Nanobody substitutions against a Pseudomonas conjugative transfer protein

An arginine on a helix marks this site on the target, an IncP-type conjugative transfer protein from Pseudomonas. Around it lie acidic residues, a second arginine and hydrophobic side chains from helices and strands.

Target sequence: MKRLIVAMALSALVGCASQQQFGAYAELPPGYREVMARDAVNQMAGLYPPASTRLSMALEPSDSFGQILVERLRLAGYAVQESPATPLIDAKALGYVMDTLDESTYRVTITVGGESLSRAYFLADHKLSPSGLWARKE

Starting nanobody: EVQLVESGGGLVQAGGSLRLSCAASGSISSDAEMRWYRQAPGKQRELVASIISSGGTYYVDSVKGRFTISRDNAENTLYLQMNSLKPEDTAVYYCWDDPDETTLEFYWGQGTQVTVSS

The two are predicted to dock like this:
Amino acid sequence: MKRLIVAMALSALVGCASQQQFGAYAELPPGYREVMARDAVNQMAGLYPPASTRLSMALEPSDSFGQILVERLRLAGYAVQESPATPLIDAKALGYVMDTLDESTYRVTITVGGESLSRAYFLADHKLSPSGLWARKE
Amino acid sequence: EVQLVESGGGLVQAGGSLRLSCAASGSISSDAEMRWYRQAPGKQRELVASIISSGGTYYVDSVKGRFTISRDNAENTLYLQMNSLKPEDTAVYYCWDDPDETTLEFYWGQGTQVTVSS
Repeated sequence: MKRLIVAMALSALVGCASQQQFGAYAELPPGYREVMARDAVNQMAGLYPPASTRLSMALEPSDSFGQILVERLRLAGYAVQESPATPLIDAKALGYVMDTLDESTYRVTITVGGESLSRAYFLADHKLSPSGLWARKE
Repeated sequence: EVQLVESGGGLVQAGGSLRLSCAASGSISSDAEMRWYRQAPGKQRELVASIISSGGTYYVDSVKGRFTISRDNAENTLYLQMNSLKPEDTAVYYCWDDPDETTLEFYWGQGTQVTVSS
């Protein structure tokens, strides 16, 4: 059962092919979402330099994770347009998914201009730890 | 592992002041970010104020101008000075510490009760 869930998560685009799905689909208590957003932005900054990368959100970031992500992106130096209705000129589209793989495993996926970055996190005993390296897919 | 202990809560009349302290078990001088949160009965825990290693501060609108976050690295203590207190400030106040931006670790204190009477 648990091993099949991990395999299904690796093929999430196939399993959810009927609908596009940026957004936060899991709720985390304060503290955990902050450090996950920081981790995601740190990974992004190594691939997309903030000084030369403008971002337009592919969805309105009205959920708690999206708001924290935008704050962290701006702190890192990115120019960010939050409204999808008024995208910045020459900006990369930014999407995010925050979801669960099981009761103790969370995943963040960041999509920048068509390239996806994802990482899973295991939450146990009030401690968040990464389940692996950031995965990159074009 | 960091332990955080809040103190300085209590009962105070509206318009009064309290200073909360959060004593850390180790050095806080290089901690990336520290925060105060609060939780009123039946509500979710909410951010009150934050301070980053460079000294920059942030306050939510409901406390701006009334509350001041600060830290004393020699005493390994985070402070929240609360002035012009209102009954709506009644909550358990929690210290939060993100000591190392290269890890995913963070720590909560156990909380201190603040009660503001009319």

Every structure and verdict here comes from computer prediction, with nothing measured in an assay. Numbering runs sequentially along each chain, without an antibody scheme. Each candidate is built from and compared with the baseline, the best design so far. All substitutions are in the nanobody.

1. Q: In CDR3, Asp100 grazes the target's Arg38, while Glu101 rests against it and forms a backbone hydrogen bond with it. What do p.Asp100Pro and p.Glu101Phe do together?

A: Predicted binding is much weaker, and no reliable pose emerges. Removing two acids near an arginine may cost attraction, and proline may distort the loop.

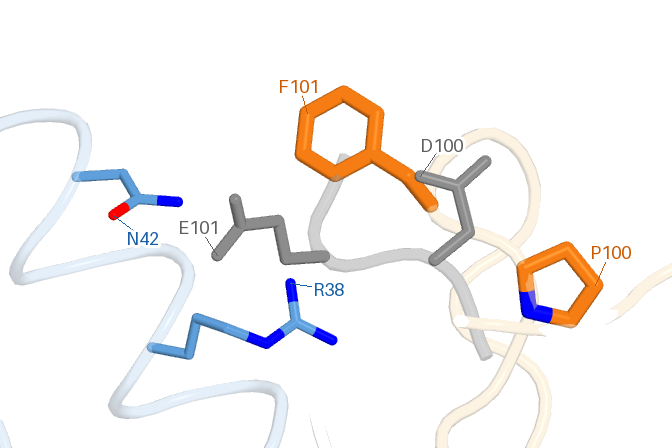
p.Asp100Pro and p.Glu101Phe on the earlier pose near target Arg38 and Asn42, with old side chains gray, new ones orange and target residues blue. These views use one predicted model apiece and draw its polar contacts as dashes; only those that persist from model to model count as bonds in the text.

2. Q: CDR3's Thr102 has no lasting contact, whereas Phe106 lies against target Gly31, Tyr32 and Val35. How does p.Thr102Gln with p.Phe106Leu fare?

A: The calculation strongly disfavors the pair and cannot place the nanobody confidently. Leucine may cover this patch less well than a flat ring, though either substitution could be responsible.

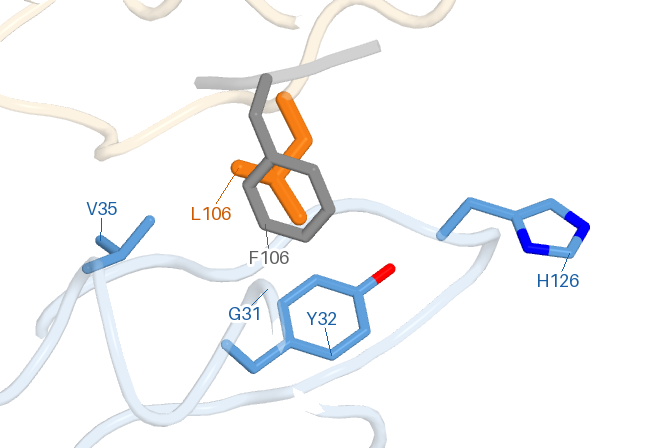
p.Phe106Leu beside target Gly31, Tyr32 and Val35.

3. Q: CDR3's Leu104 nestles among target Val35, Asp39, Tyr121, Leu128, Ser129 and Pro130. What follows from p.Leu104Val plus p.Phe106Met, at the neighboring Gly31 patch?

A: The modelled interface deteriorates sharply, leaving the pose uncertain. Both side chains remain hydrophobic, so reach and shape probably matter too.

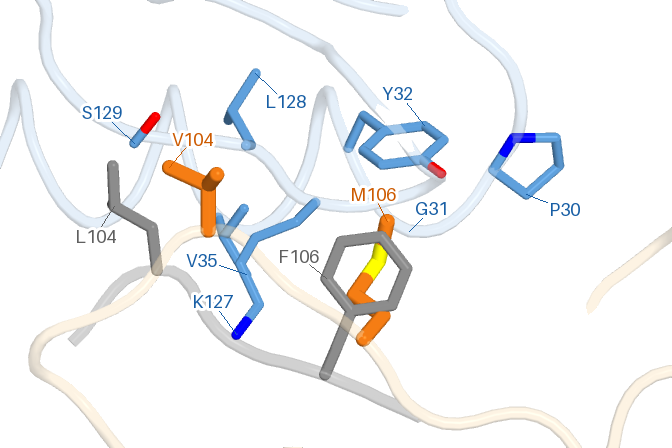
p.Leu104Val and p.Phe106Met on the earlier pose, near target Tyr32, Val35 and Leu128.

4. Q: CDR1's Arg35 forms a salt bridge with target Glu34 but sits near the like-charged Arg72. CDR3's Asp98 bridges to target Arg38. What about p.Arg35Lys with p.Asp98Tyr?

A: The predicted effect is negative, with no dependable pose. Tyrosine cannot keep the Arg38 salt bridge, and lysine offers fewer hydrogen bonds than arginine; either could contribute.

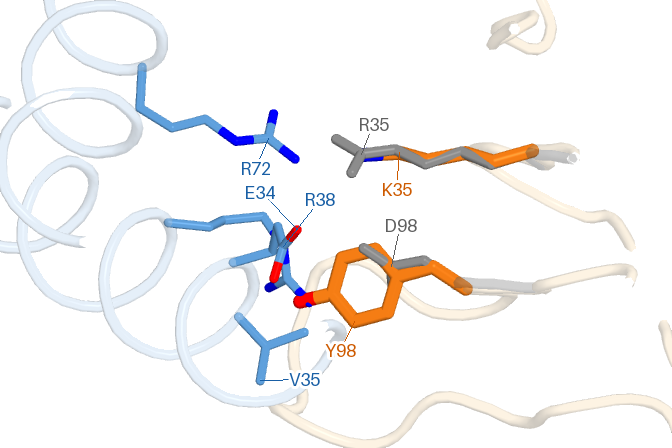
p.Arg35Lys and p.Asp98Tyr on the earlier pose, near target Glu34, Arg38 and Arg72.

5. Q: Tyr58 in CDR2 makes no consistent contact with the target. What does p.Tyr58Asn do?

A: Predicted binding is stronger, and this candidate becomes the baseline. Asn58 hydrogen-bonds to target Glu71, although Leu104 loses contact with target Val35. The short amide seems better placed than the bulky ring to meet that carboxylate.

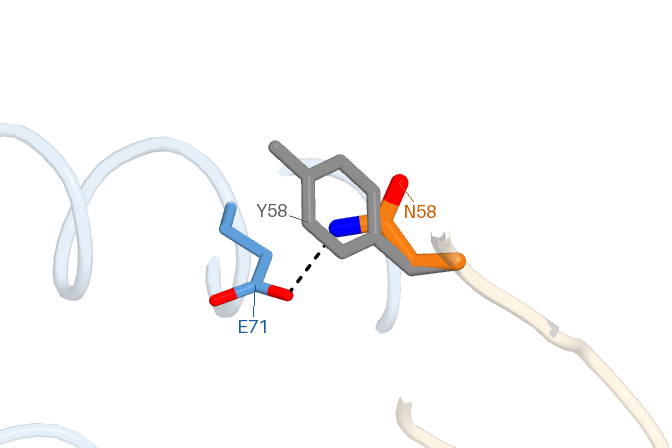
p.Tyr58Asn near target Glu71, with the old binder laid onto the new pose.

6. Q: Asn58 now bonds to target Glu71, and Thr102 brushes target Arg38. How do p.Asn58Tyr and p.Thr102Asn perform?

A: The pair is predicted to be very harmful, and the pose becomes unreliable. Giving up the Glu71 bond plausibly contributes, but the starting design had a pose with Tyr58, so Asn102 may share the blame.

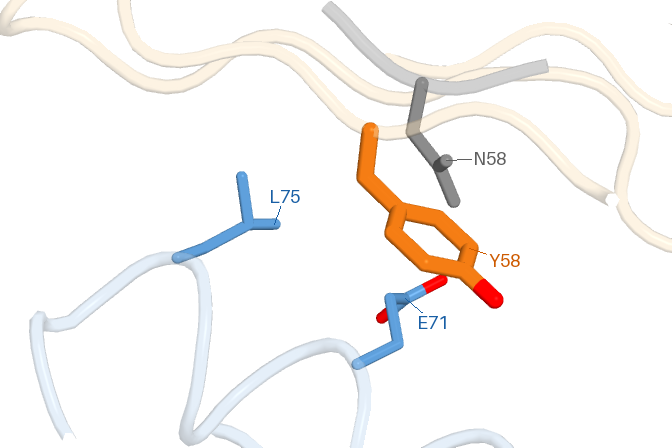
p.Asn58Tyr beside target Glu71 and Leu75.

7. Q: Asp100 has only glancing contact with target Arg38. What is the effect of p.Asp100Gln alone?

A: Predicted binding is far weaker, with no trustworthy pose. So little contact does not explain the loss. Aspartate may support the shape of CDR3 or supply useful negative charge.

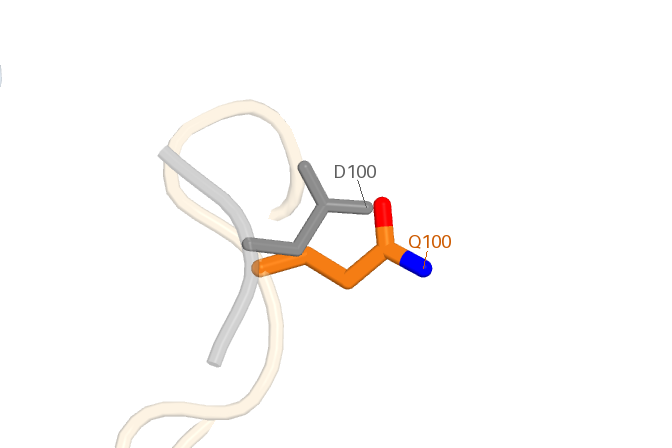
p.Asp100Gln, with no target residue close enough to draw.

8. Q: Asp98 pairs with target Arg38, and Leu104 sits among target Asp39, Tyr121 and Leu128 to Pro130. What happens with p.Asp98Trp and p.Leu104Val?

A: The modelled interface deteriorates greatly, and placement is uncertain. Tryptophan puts uncharged bulk where a salt bridge was, while valine probably underfills the leucine's niche. Their effects cannot be separated.

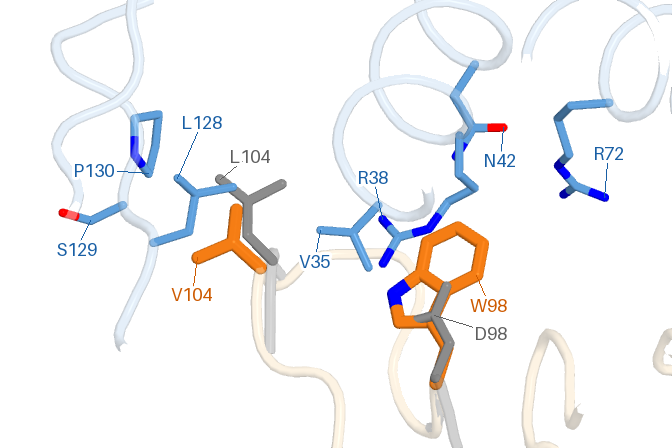
p.Asp98Trp and p.Leu104Val on the earlier pose, near target Arg38, Leu128 and Pro130.

9. Q: Leu104 reaches the target's strands, and Phe106 covers its Gly31, Tyr32 and Val35. How does p.Leu104Gly with p.Phe106His compare?

A: The predicted effect is strongly negative, without a convincing pose. Glycine removes a side chain and histidine is more polar than phenylalanine, so much hydrophobic packing is probably lost.

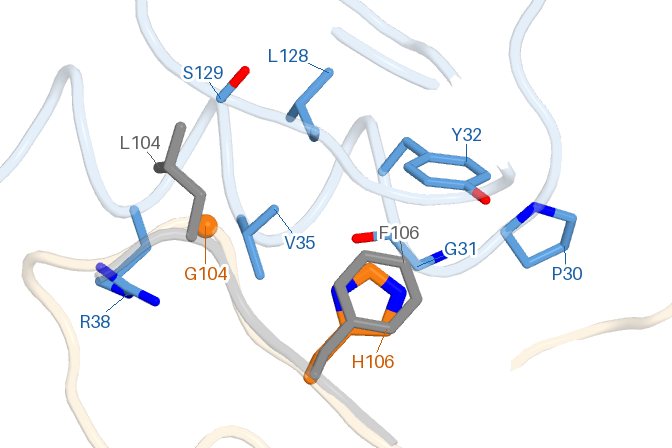
p.Leu104Gly and p.Phe106His on the earlier pose, near target Tyr32, Val35 and Leu128.

10. Q: At the same two contact patches, what do the larger side chains of p.Leu104Phe and p.Phe106Trp bring?

A: They are heavily disfavored by the calculation, which finds no secure pose. One or both rings may be too big. Together with the smaller replacements, this suggests a need for close fit.

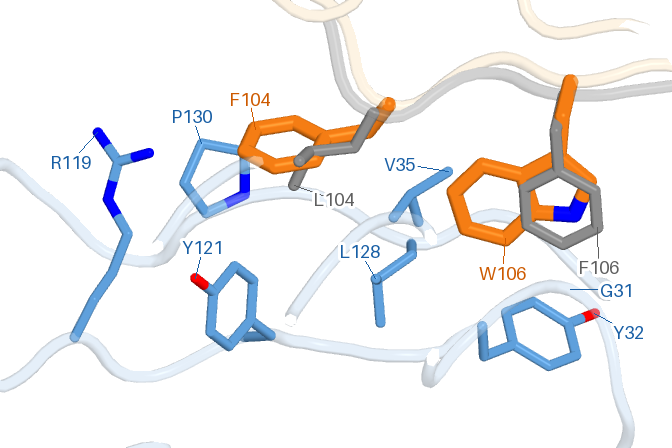
p.Leu104Phe and p.Phe106Trp on the earlier pose, near target Tyr32, Tyr121 and Leu128.

11. Q: How does p.Asp100Ser, a small polar replacement at the fringe of target Arg38, behave?

A: It is predicted to be very harmful, again leaving the pose in doubt. Serine and glutamine differ in size, yet each is costly alone. That points to the carboxylate, though the contacts do not reveal its role.

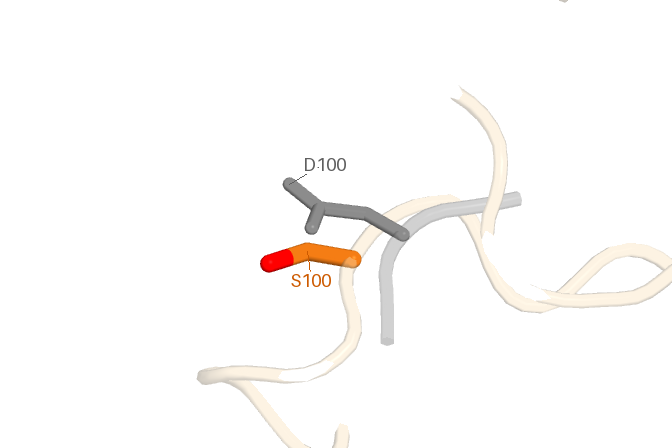
p.Asp100Ser, with no target residue near enough to show.

12. Q: CDR3's Glu105, bridged to target Lys127 at the start, now only skims it and Arg38. Phe106 still covers the Gly31 patch. What comes of p.Glu105Gln with p.Phe106Leu?

A: Predicted binding is much weaker, and no pose is credible. Leu106 also appeared in candidate 2, making it a suspect, but losing the charge near Lys127 could matter as well.

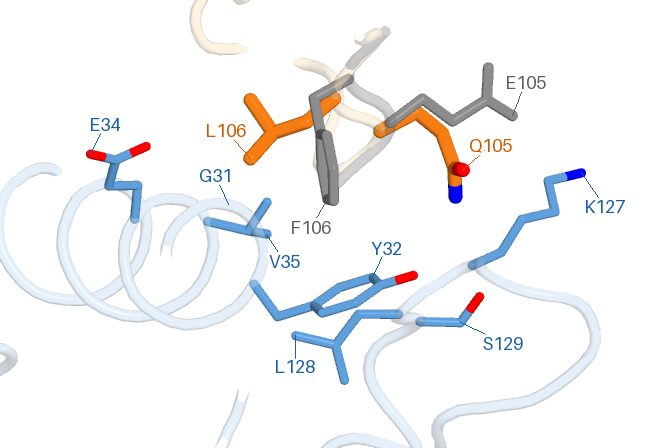
p.Glu105Gln and p.Phe106Leu near target Tyr32, Val35 and Lys127.

13. Q: CDR1's Glu33, originally paired with target Arg72, now lies near the like-charged Glu71. CDR2's Thr57 has no stable contact. What do p.Glu33Asp and p.Thr57Ile do?

A: The modelled interface improves, and both substitutions join the baseline. Asp33 forms a salt bridge with target Arg72, Ile57 lightly touches target Leu75, and the nanobody's Ser50 gains a hydrogen bond to Glu71. The shorter acid may reach Arg72 with less repulsion from Glu71, but neither substitution is tested alone.

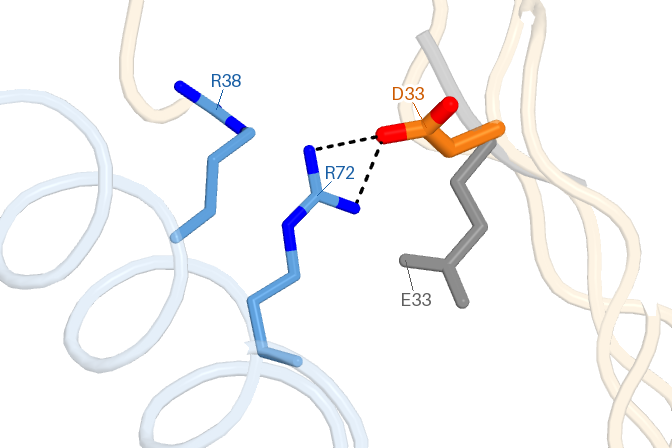
p.Glu33Asp with target Arg38 and Arg72.

14. Q: With Asp33 bridging to target Arg72 and Phe106 against target Gly31, Tyr32 and Val35, what results from p.Asp33Glu and p.Phe106Ser?

A: The calculation strongly disfavors this candidate and gives no firm pose. Earlier baselines accommodate Glu33, so losing the aromatic ring is the likelier main cause.

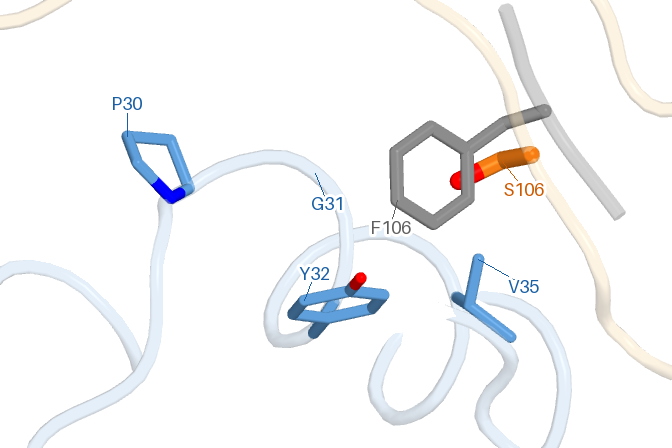
p.Phe106Ser beside target Pro30, Gly31, Tyr32 and Val35.

15. Q: Thr102 has no persistent contact, and Glu105 just brushes target Lys127. What is the effect of p.Thr102Asp with p.Glu105Asp?

A: The pair is predicted to be helpful and is carried forward. Asp105 forms a salt bridge with Lys127, perhaps because the shorter side chain positions its charge better. Asp102 makes no lasting contact, and its contribution is unknown.

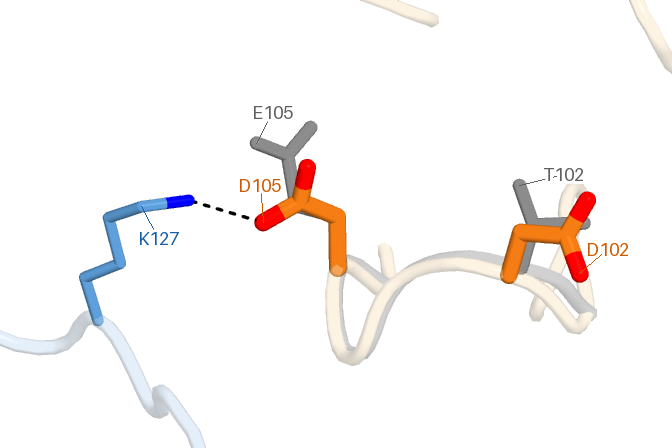
p.Thr102Asp and p.Glu105Asp with target Lys127.

Candidate 15 is the best design overall, carrying p.Glu33Asp, p.Thr57Ile, p.Tyr58Asn, p.Thr102Asp and p.Glu105Asp. Its predicted binding is much stronger than the starting nanobody's, although confidence in the modelled interface is only moderate.

Final nanobody: EVQLVESGGGLVQAGGSLRLSCAASGSISSDADMRWYRQAPGKQRELVASIISSGGINYVDSVKGRFTISRDNAENTLYLQMNSLKPEDTAVYYCWDDPDEDTLDFYWGQGTQVTVSS

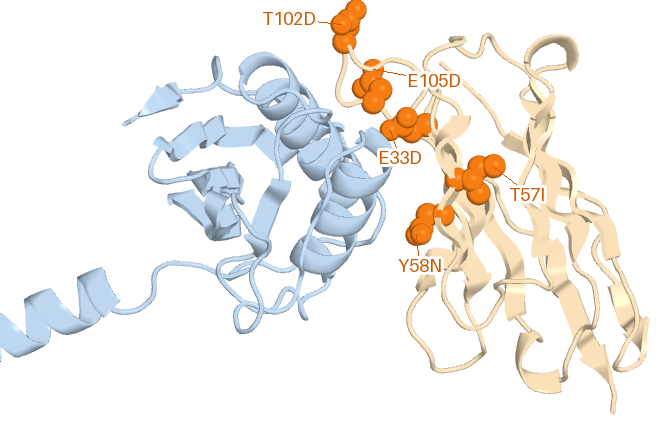
The final complex, with the target pale blue, the nanobody pale orange and side chains that differ from the start as orange spheres.

What does this target want from a binder? The predictions favor closely fitted hydrophobic side chains in CDR3: Leu104 against target Tyr121 and Leu128 to Pro130, and Phe106 over target Gly31, Tyr32 and Val35. The nanobody's Trp96 and Trp108, never varied, extend that packing.

They also favor short acids facing the target's positive charges: Asp33 at Arg72, Asp98 at Arg38 and Asp105 at Lys127. Binder residues 101 and 103 hold Arg38 through backbone hydrogen bonds. Target Glu71 suits small polar neighbors. In the final model it hydrogen-bonds to the nanobody's Ser50 and pairs with its Arg35, while Asn58 now rests against Glu71 and Leu75.

The predictions argue against replacing Asp100, despite its sparse contacts. They also discourage aromatic residues at 98 and changes of size or shape at 104 and 106, although that evidence comes entirely from paired substitutions.